# Substitutions in a minibinder against ribosomal protein bL21

The starting design is an 81-residue helical minibinder that rests two of its helices against the strands and loops of large ribosomal subunit protein bL21 from Candidatus Bipolaricaulota.

Target sequence: MYAVVEIGGKQYRVEAEAEIVHELLPTVNVGDKVTFDRVLLVRNGAGVEVGRPYLTGVKVVGEVMESGRGPKVIIRRFAPKKGYRRKKGHRQPYMRTRILAIEKG

Starting binder sequence: SRAAKYVRALRVRDPRAIFLLEIILEAGLEALEQAGSARARRAVFDRAERDVETVFRTALGNPPDERRLRRTLRRMVRENQ

Predicted complex (target, then binder):
Amino acid sequence: MYAVVEIGGKQYRVEAEAEIVHELLPTVNVGDKVTFDRVLLVRNGAGVEVGRPYLTGVKVVGEVMESGRGPKVIIRRFAPKKGYRRKKGHRQPYMRTRILAIEKG
Amino acid sequence: SRAAKYVRALRVRDPRAIFLLEIILEAGLEALEQAGSARARRAVFDRAERDVETVFRTALGNPPDERRLRRTLRRMVRENQ
């Protein structure tokens, strides 16, 4: 059995004991339980339940395992004859969350 | 994925819709493996059609043409007897 959840405008296929890497949730810390209630779809074998857009009575519970920033990314643009070279260091904030359960109420 | 060719035939452009449609049609294909009658195969067709329509009711881009949807689902059911 798995679900599709929406987190930060992106879709994630989730099932118990899997991990997902998603955008930082500003009010949530490592070790916290989190609930994802924007569930678009649940599949169990050949059975599918499709939300309109979200299923009611379904939630996905996870535990935040890690919060951090990705590798430093240097973005460069080359514009011939303009000397446009803007060096920008950037690390994308992320969270890694372990899925505990898909709960149907 | 076995569903990918049928989803491509629907000519849907929105990646979010494509993602959900692949799941819906994969479930339909699994149900067809277990269908032992014409009635059971028709139920798979009707459920898949309803689920696809539900995806687009939520404003995930433009729905596929109704004739194209039905033709694609008939093809899927025919090819997986």
């Amino acid at each position: 059995m798995y679900a599709v959840v929406e987190i930060g405008g992106k879709q994630y296929r989730v099932e118990a004991e899997a991990e997902i890497v998603h955008e930082l949730l500003p009010t949530v810390n490592v070790g916290d339980k989190v609930t994802f209630d924007r569930v678009l779809l649940v599949r169990n074998g050949a059975g599918v339940e499709v939300g309109r857009p979200y299923l009611t009575g379904v939630k996905v519970v996870g535990e935040v395992m890690e919060s951090g920033r990705g590798p430093k990314v240097i973005i460069r643009r080359f514009a011939p004859k303009k000397g446009y070279r803007r060096k920008k260091g950037h690390r994308q904030p992320y969270m890694r969350t372990r899925i505990l359960a898909i709960e149907k109420g | 994925s076995r569903a990918a060719k049928y989803v491509r035939a629907l000519r849907v452009r929105d990646p979010r819709a494509i993602f959900l449609l692949e799941i819906i049609l994969e479930a339909g294909l699994e149900a067809l493996e277990q269908a032992g009658s014409a009635r059971a195969r028709r139920a798979v067709f009707d459920r898949a059609e309803r689920d696809v329509e539900t995806v687009f009711r939520t404003a995930l881009g433009n729905p596929p043409d109704e004739r194209r949807l039905r033709r694609t689902l008939r093809r899927m059911v025919r090819e997986n007897q």

Every structure and every effect on binding described here is computed, not measured.

On the binder's second helix, Phe19, Leu20, Ile23 and Ile24 cover a largely hydrophobic patch formed by the target's Tyr2, Val4, Leu41 and Val50. Further along, binder Glu26 and Glu30 form salt bridges with target Arg43. On the third helix, Arg47 hydrogen-bonds to the backbone of target Val48, while binder Asp51, Thr54 and Thr58 lie along the target's Val50, Arg52 and Pro53. Each step makes substitutions in the current lead, the best binder so far, and is compared with it.

1. What does F19A+E26L+E30D+R47L do to the starting design? It ranks far worse. Ala19 cannot reach target Val4, positions 26 and 30 give up their salt bridges to target Arg43, and Leu47 cannot hydrogen-bond to the target backbone. The binder shifts, and its Asp30 pairs with target Arg13. With so much changing together, no single substitution can be blamed.

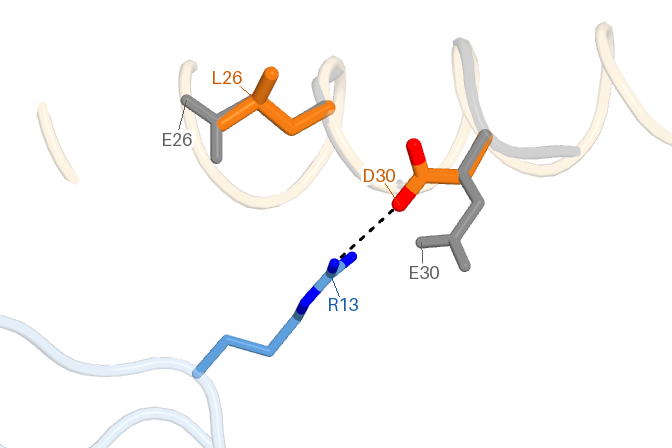
E30D and E26L near target Arg13, with the old binder laid onto the new pose; old side chains are gray, new ones orange and target residues blue. Here and below, any dashes link polar atoms that lie close in one sampled model; a bond that most other predictions lack is treated as absent in the text.

2. How does T54S fare? It is predicted to be harmful. Serine still touches target Val50, but trades threonine's packing against target Arg52 for a hydrogen bond. The packing offered by the extra methyl group may be worth more than a polar contact that competes with water.

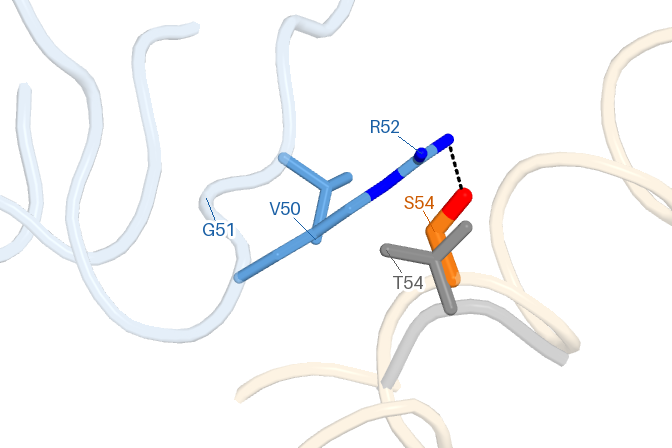
T54S beside target Val50, Gly51 and Arg52.

3. Does R47K make a difference? It ranks far better and becomes the current lead. Lysine keeps the hydrogen bond to the backbone of target Val48 and also packs against that residue, although binder Ala27 loses touch with target Ala46. The charge is unchanged, so the gain probably reflects how the slimmer side chain fits.

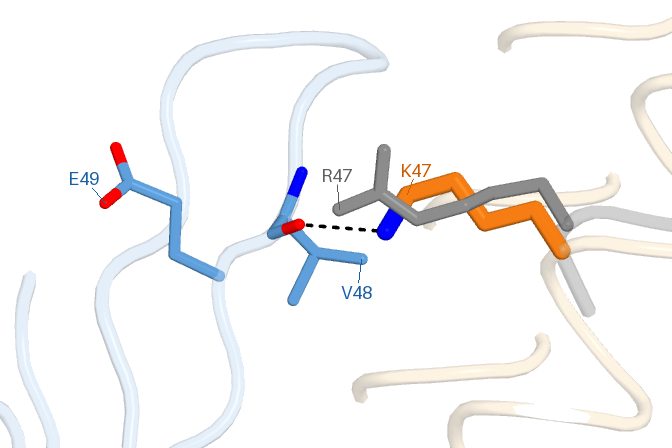
R47K with target Val48 and Glu49.

4. What happens with F19E? The substitution is predicted to be strongly deleterious. The phenyl ring lies against target Val4 and Gln11, whereas glutamate finds no lasting partner, and the salt bridge from binder Glu26 to target Arg43 also goes. A carboxylate seems a poor cover for this partly nonpolar surface.

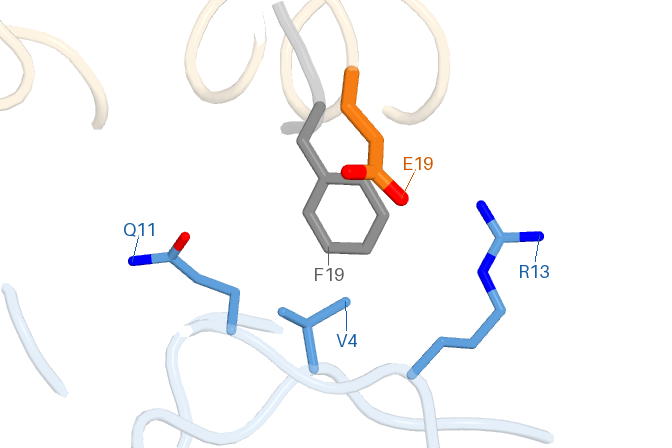
F19E with target Val4, Gln11 and Arg13.

5. Where does I23V+E26Q+D51I+T58Y rank? Far worse than the current lead. Val23 keeps isoleucine's partners and Ile51 adds contact with target Val48, but neutral Gln26 only grazes target Arg43, and Tyr58 lacks threonine's contact with target Pro53. The missing salt bridge is a plausible cost, though this step does not isolate it.

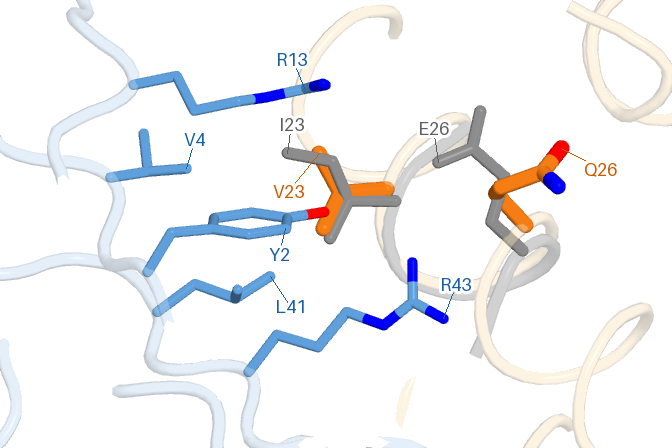
I23V and E26Q among target Tyr2, Val4, Arg13, Leu41 and Arg43.

6. What is the effect of K47T? It is predicted to be very harmful. Both the hydrogen bond and the packing with target Val48 disappear, and binder Ala27 loses that residue too. Threonine is probably too short to span the gap.

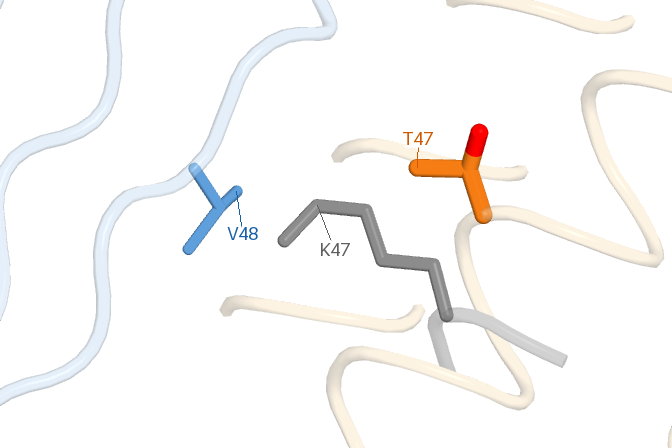
K47T and target Val48.

7. How does F19Y compare? It ranks far worse. Tyrosine keeps the ring's contacts with target Val4 and Gln11 and adds a hydrogen bond to the backbone of target Arg13. Further along the helix, however, binder Glu26 loses its salt bridge and Ala27 comes away from target Arg43 and Val48. Accommodating the hydroxyl may cost more elsewhere than the new bond returns.

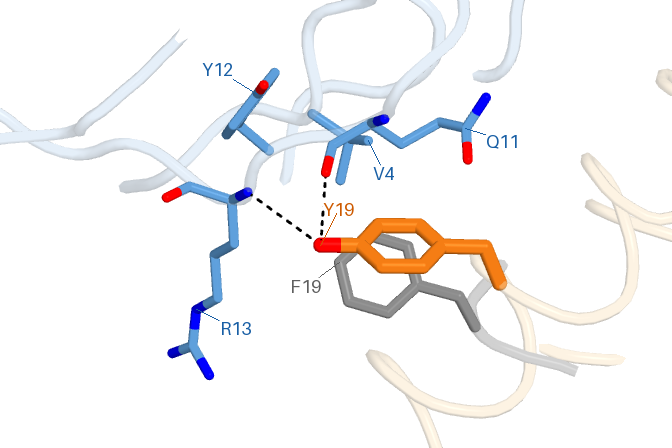
F19Y with target Val4, Gln11, Tyr12 and Arg13.

8. What comes of L20V+A27L+E30Y+T58Y? The set is predicted to be highly deleterious. The binder can no longer be placed reliably, so there are no new contacts to interpret. Extra bulk and a lost negative charge beside target Arg43 could contribute, as could the shorter side chain facing target Val4.

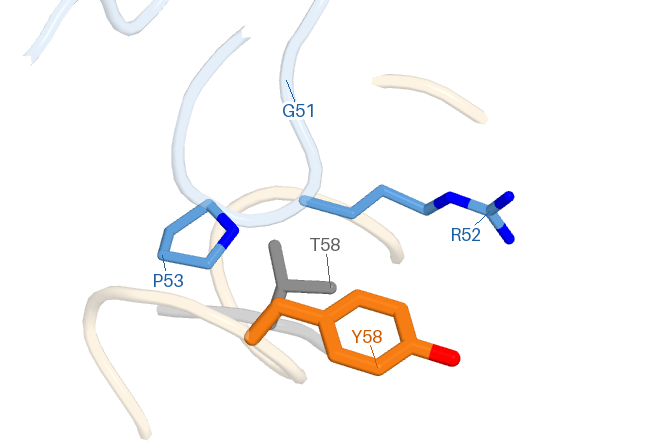
T58Y with target Gly51, Arg52 and Pro53.

9. And I23W? This variant ranks far worse. Isoleucine sits against target Tyr2 and Leu41, while tryptophan leaves the binder's position uncertain. The large indole ring presumably does not fit in the middle of the interface.

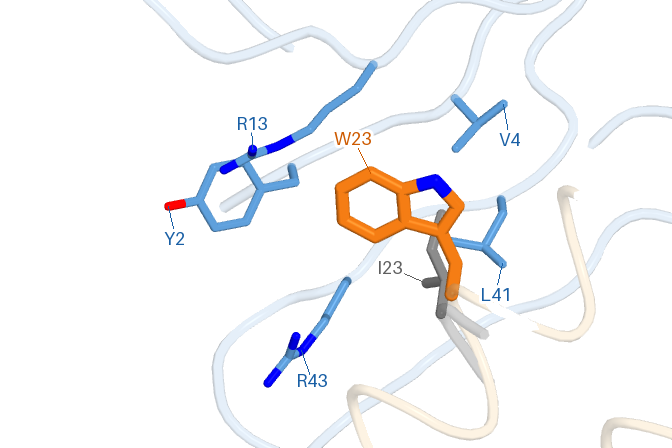
I23W among target Tyr2, Val4, Arg13, Leu41 and Arg43.

10. What does R13E+I23E+K47R+R57E bring? Together they are predicted to be very harmful. The binder shifts, its Glu23 leaving target Tyr2 and Leu41 to pair with target Arg13, and its Arg47 landing near the like charge of target Arg43. Binder Glu13 and Glu57 make no stable contact. The new salt bridge apparently cannot offset the lost packing and backbone hydrogen bond.

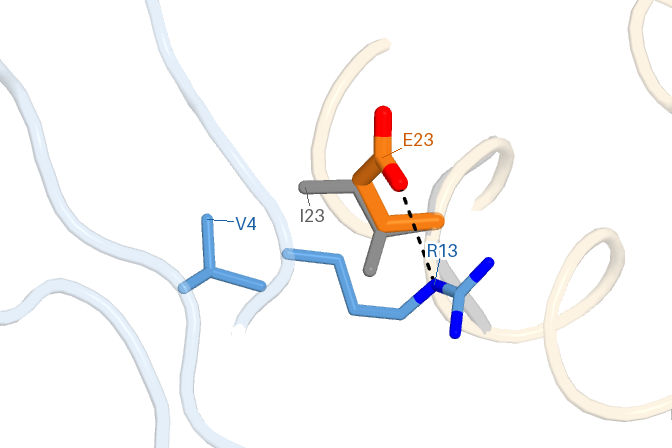
I23E with target Val4 and Arg13, the old binder overlaid on the new pose.

11. How does the design respond to A27D? It ranks better and takes over as the current lead. Where alanine rests against target Arg43 and Val48, aspartate forms a salt bridge with that arginine and both packs against and hydrogen-bonds to target Tyr2. The pose shifts: binder Arg16 gains a hydrogen bond to target Tyr54, while binder Ile23 and Ile24 lose target Leu41 and Val50. The new polar contacts seem to outweigh those losses.

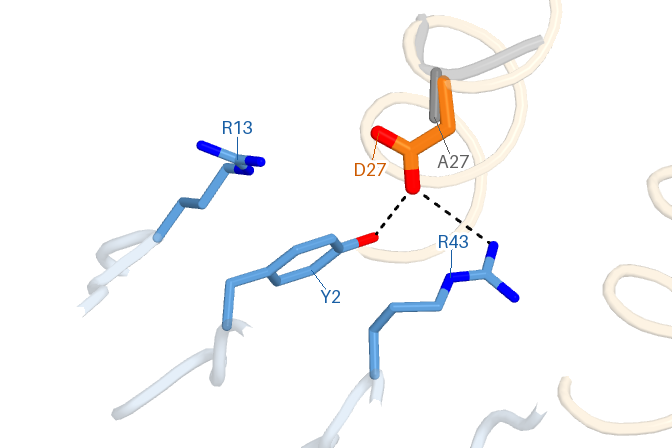
A27D with target Tyr2, Arg13 and Arg43, the old binder overlaid on the new pose.

12. What follows from L20V? It is predicted to be strongly deleterious. Leucine spans target Val4 and Leu41, but valine touches only target Leu40. Its shorter reach is the likely problem, and its branching near the backbone also suits a helix less well.

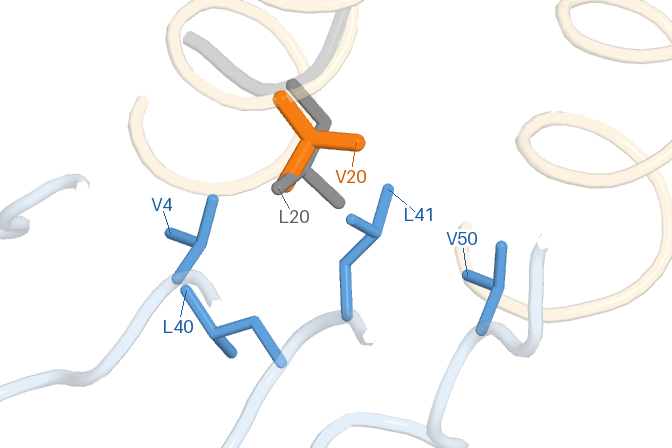
L20V among target Val4, Leu40, Leu41 and Val50.

13. Where does D27A+E30D+T58V+A59K leave the design? The combination is predicted to be helpful and becomes the current lead. The pose shifts again, returning Ala27 to target Arg43 and Val48. Asp30 forms a salt bridge with target Arg43, where Glu30 in the previous lead has no stable partner, and Val58 lies against target Arg52 and Pro53. Replacing an alanine that hardly meets the target, Lys59 pairs with target Glu6, hydrogen-bonds to target Gln11 and packs against target Leu40. Those additions could explain the gain, but the credit belongs to the whole set.

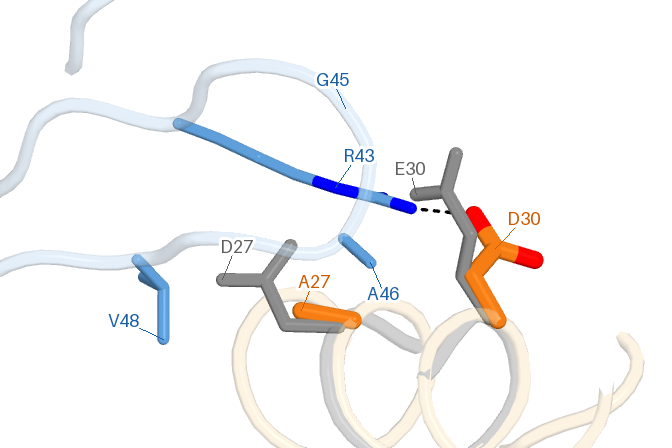
D27A and E30D with target Arg43, Gly45, Ala46 and Val48, the old binder overlaid on the new pose.

14. What about D51M? It ranks far worse. Methionine keeps contact with target Val50 and adds target Val48, but binder Ile23, Ala27 and Asp30 lose their packing against target Arg43, Val48 and Ala46, respectively. The longer side chain may nudge the neighbouring helix out of place.

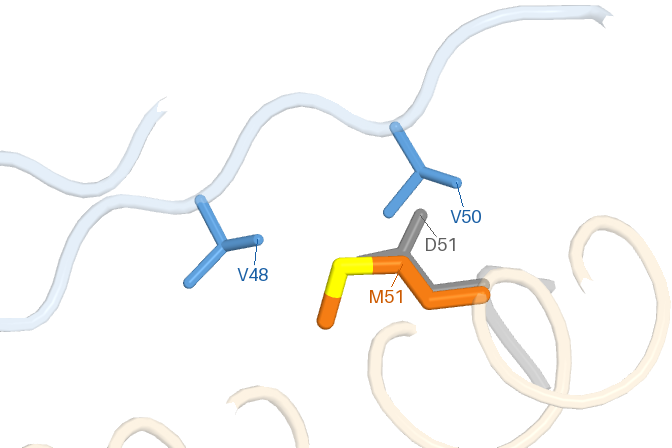
D51M beside target Val48 and Val50.

15. How does I23W+E26W+A27I+D30I turn out? It is predicted to be severely harmful, and no dependable pose emerges. Both acidic partners of target Arg43 are replaced, and every substitution adds hydrophobic bulk. The result fits step 9, where I23W alone unsettles an earlier lead.

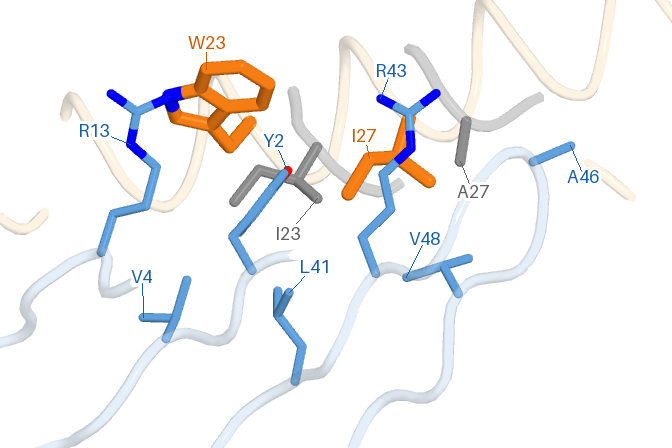
I23W and A27I with target residues including Tyr2, Leu41, Arg43 and Val48.

16. What does K47R do in the current lead? It ranks far worse. Arginine loses lysine's hold on target Val48 and sits near the positive charge of target Arg43, whose salt bridge with binder Glu26 breaks. As in step 3, the two basic side chains do not appear interchangeable here.

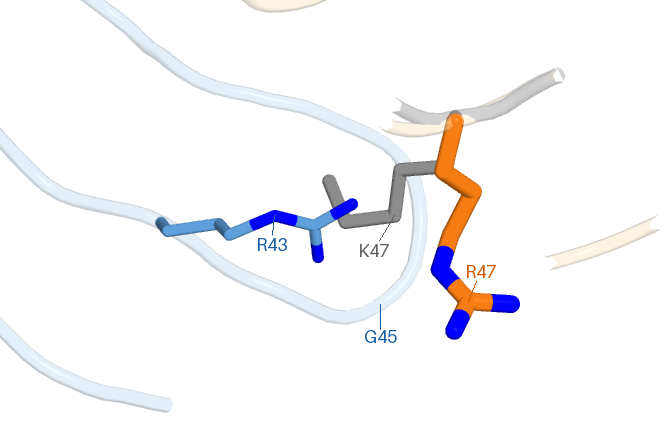
K47R near target Arg43 and Gly45, the old binder overlaid on the new pose.

17. What results from F19L+L20P+I23T+A31R? The set is predicted to be highly deleterious. Leu19 and Thr23 retain the old partners and Arg31 rests against target Ala46, but Pro20 keeps only target Leu41. Binder Arg16 and Lys59 also lose their hydrogen bonds to target Gln11. Proline tends to disrupt helices, making it a reasonable suspect, though it is not tested alone.

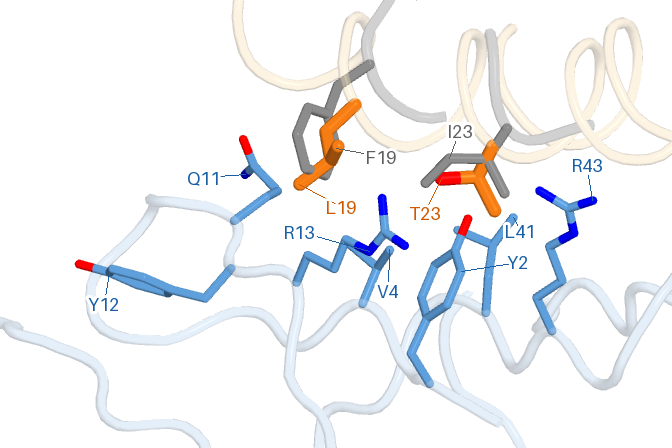
I23T and F19L with target residues including Tyr2, Val4, Gln11, Leu41 and Arg43.

18. Does R57E change the ranking? It is predicted to be neutral, and the current lead stays. Glutamate turns a like-charge encounter with target Arg52 into a salt bridge, and binder Thr54 gains a hydrogen bond to the same residue. These favorable-looking contacts do not explain the lack of benefit.

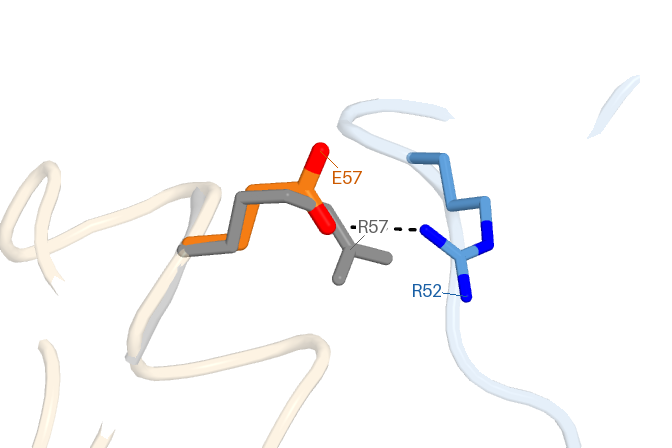
R57E and target Arg52.

The best design overall comes from step 13. It differs from the start by E30D+R47K+T58V+A59K, ranks far better than it, and has a confidently predicted interface.

Final binder sequence: SRAAKYVRALRVRDPRAIFLLEIILEAGLDALEQAGSARARRAVFDKAERDVETVFRVKLGNPPDERRLRRTLRRMVRENQ

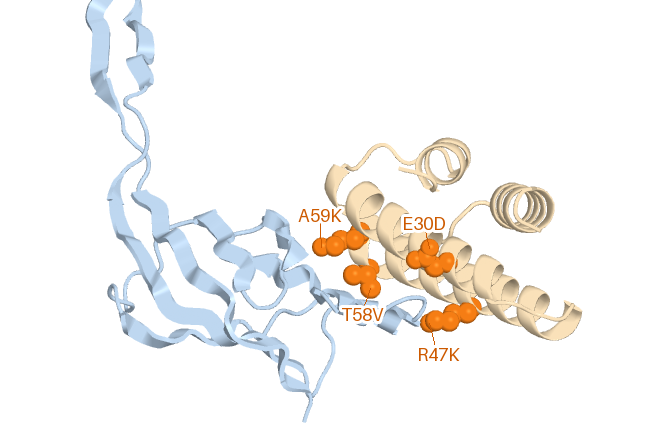
The whole final complex, with the target pale blue, the binder pale orange and side chains that differ from the start as orange spheres.

For this target, the predictions favor a closely fitted hydrophobic core on the binder's second helix: Phe19 against target Val4 and Gln11, Leu20 against target Val4, Leu40 and Leu41, Ile23 against target Tyr2 and Leu41, and Ile24 against target Val50. They also favor acidic side chains around target Arg43, supplied by binder Glu26 and Asp30, with a compact residue at position 27. Alanine serves there in the best design, and aspartate in a shifted pose. On the third helix, the clearest preference is for Lys47, reaching the backbone of target Val48. Binder Asp51 is preferred to methionine and Thr54 to serine, while Val58 and Lys59, like Asp30, are supported only as part of a set. Position 57 accepts either charge.

The predictions argue against glutamate or tyrosine at binder position 19, a shorter side chain at 20, tryptophan at 23, and arginine or threonine at 47. They also suggest judging any new contact by what happens across the whole interface, since a local gain often comes with a looser fit along the second helix.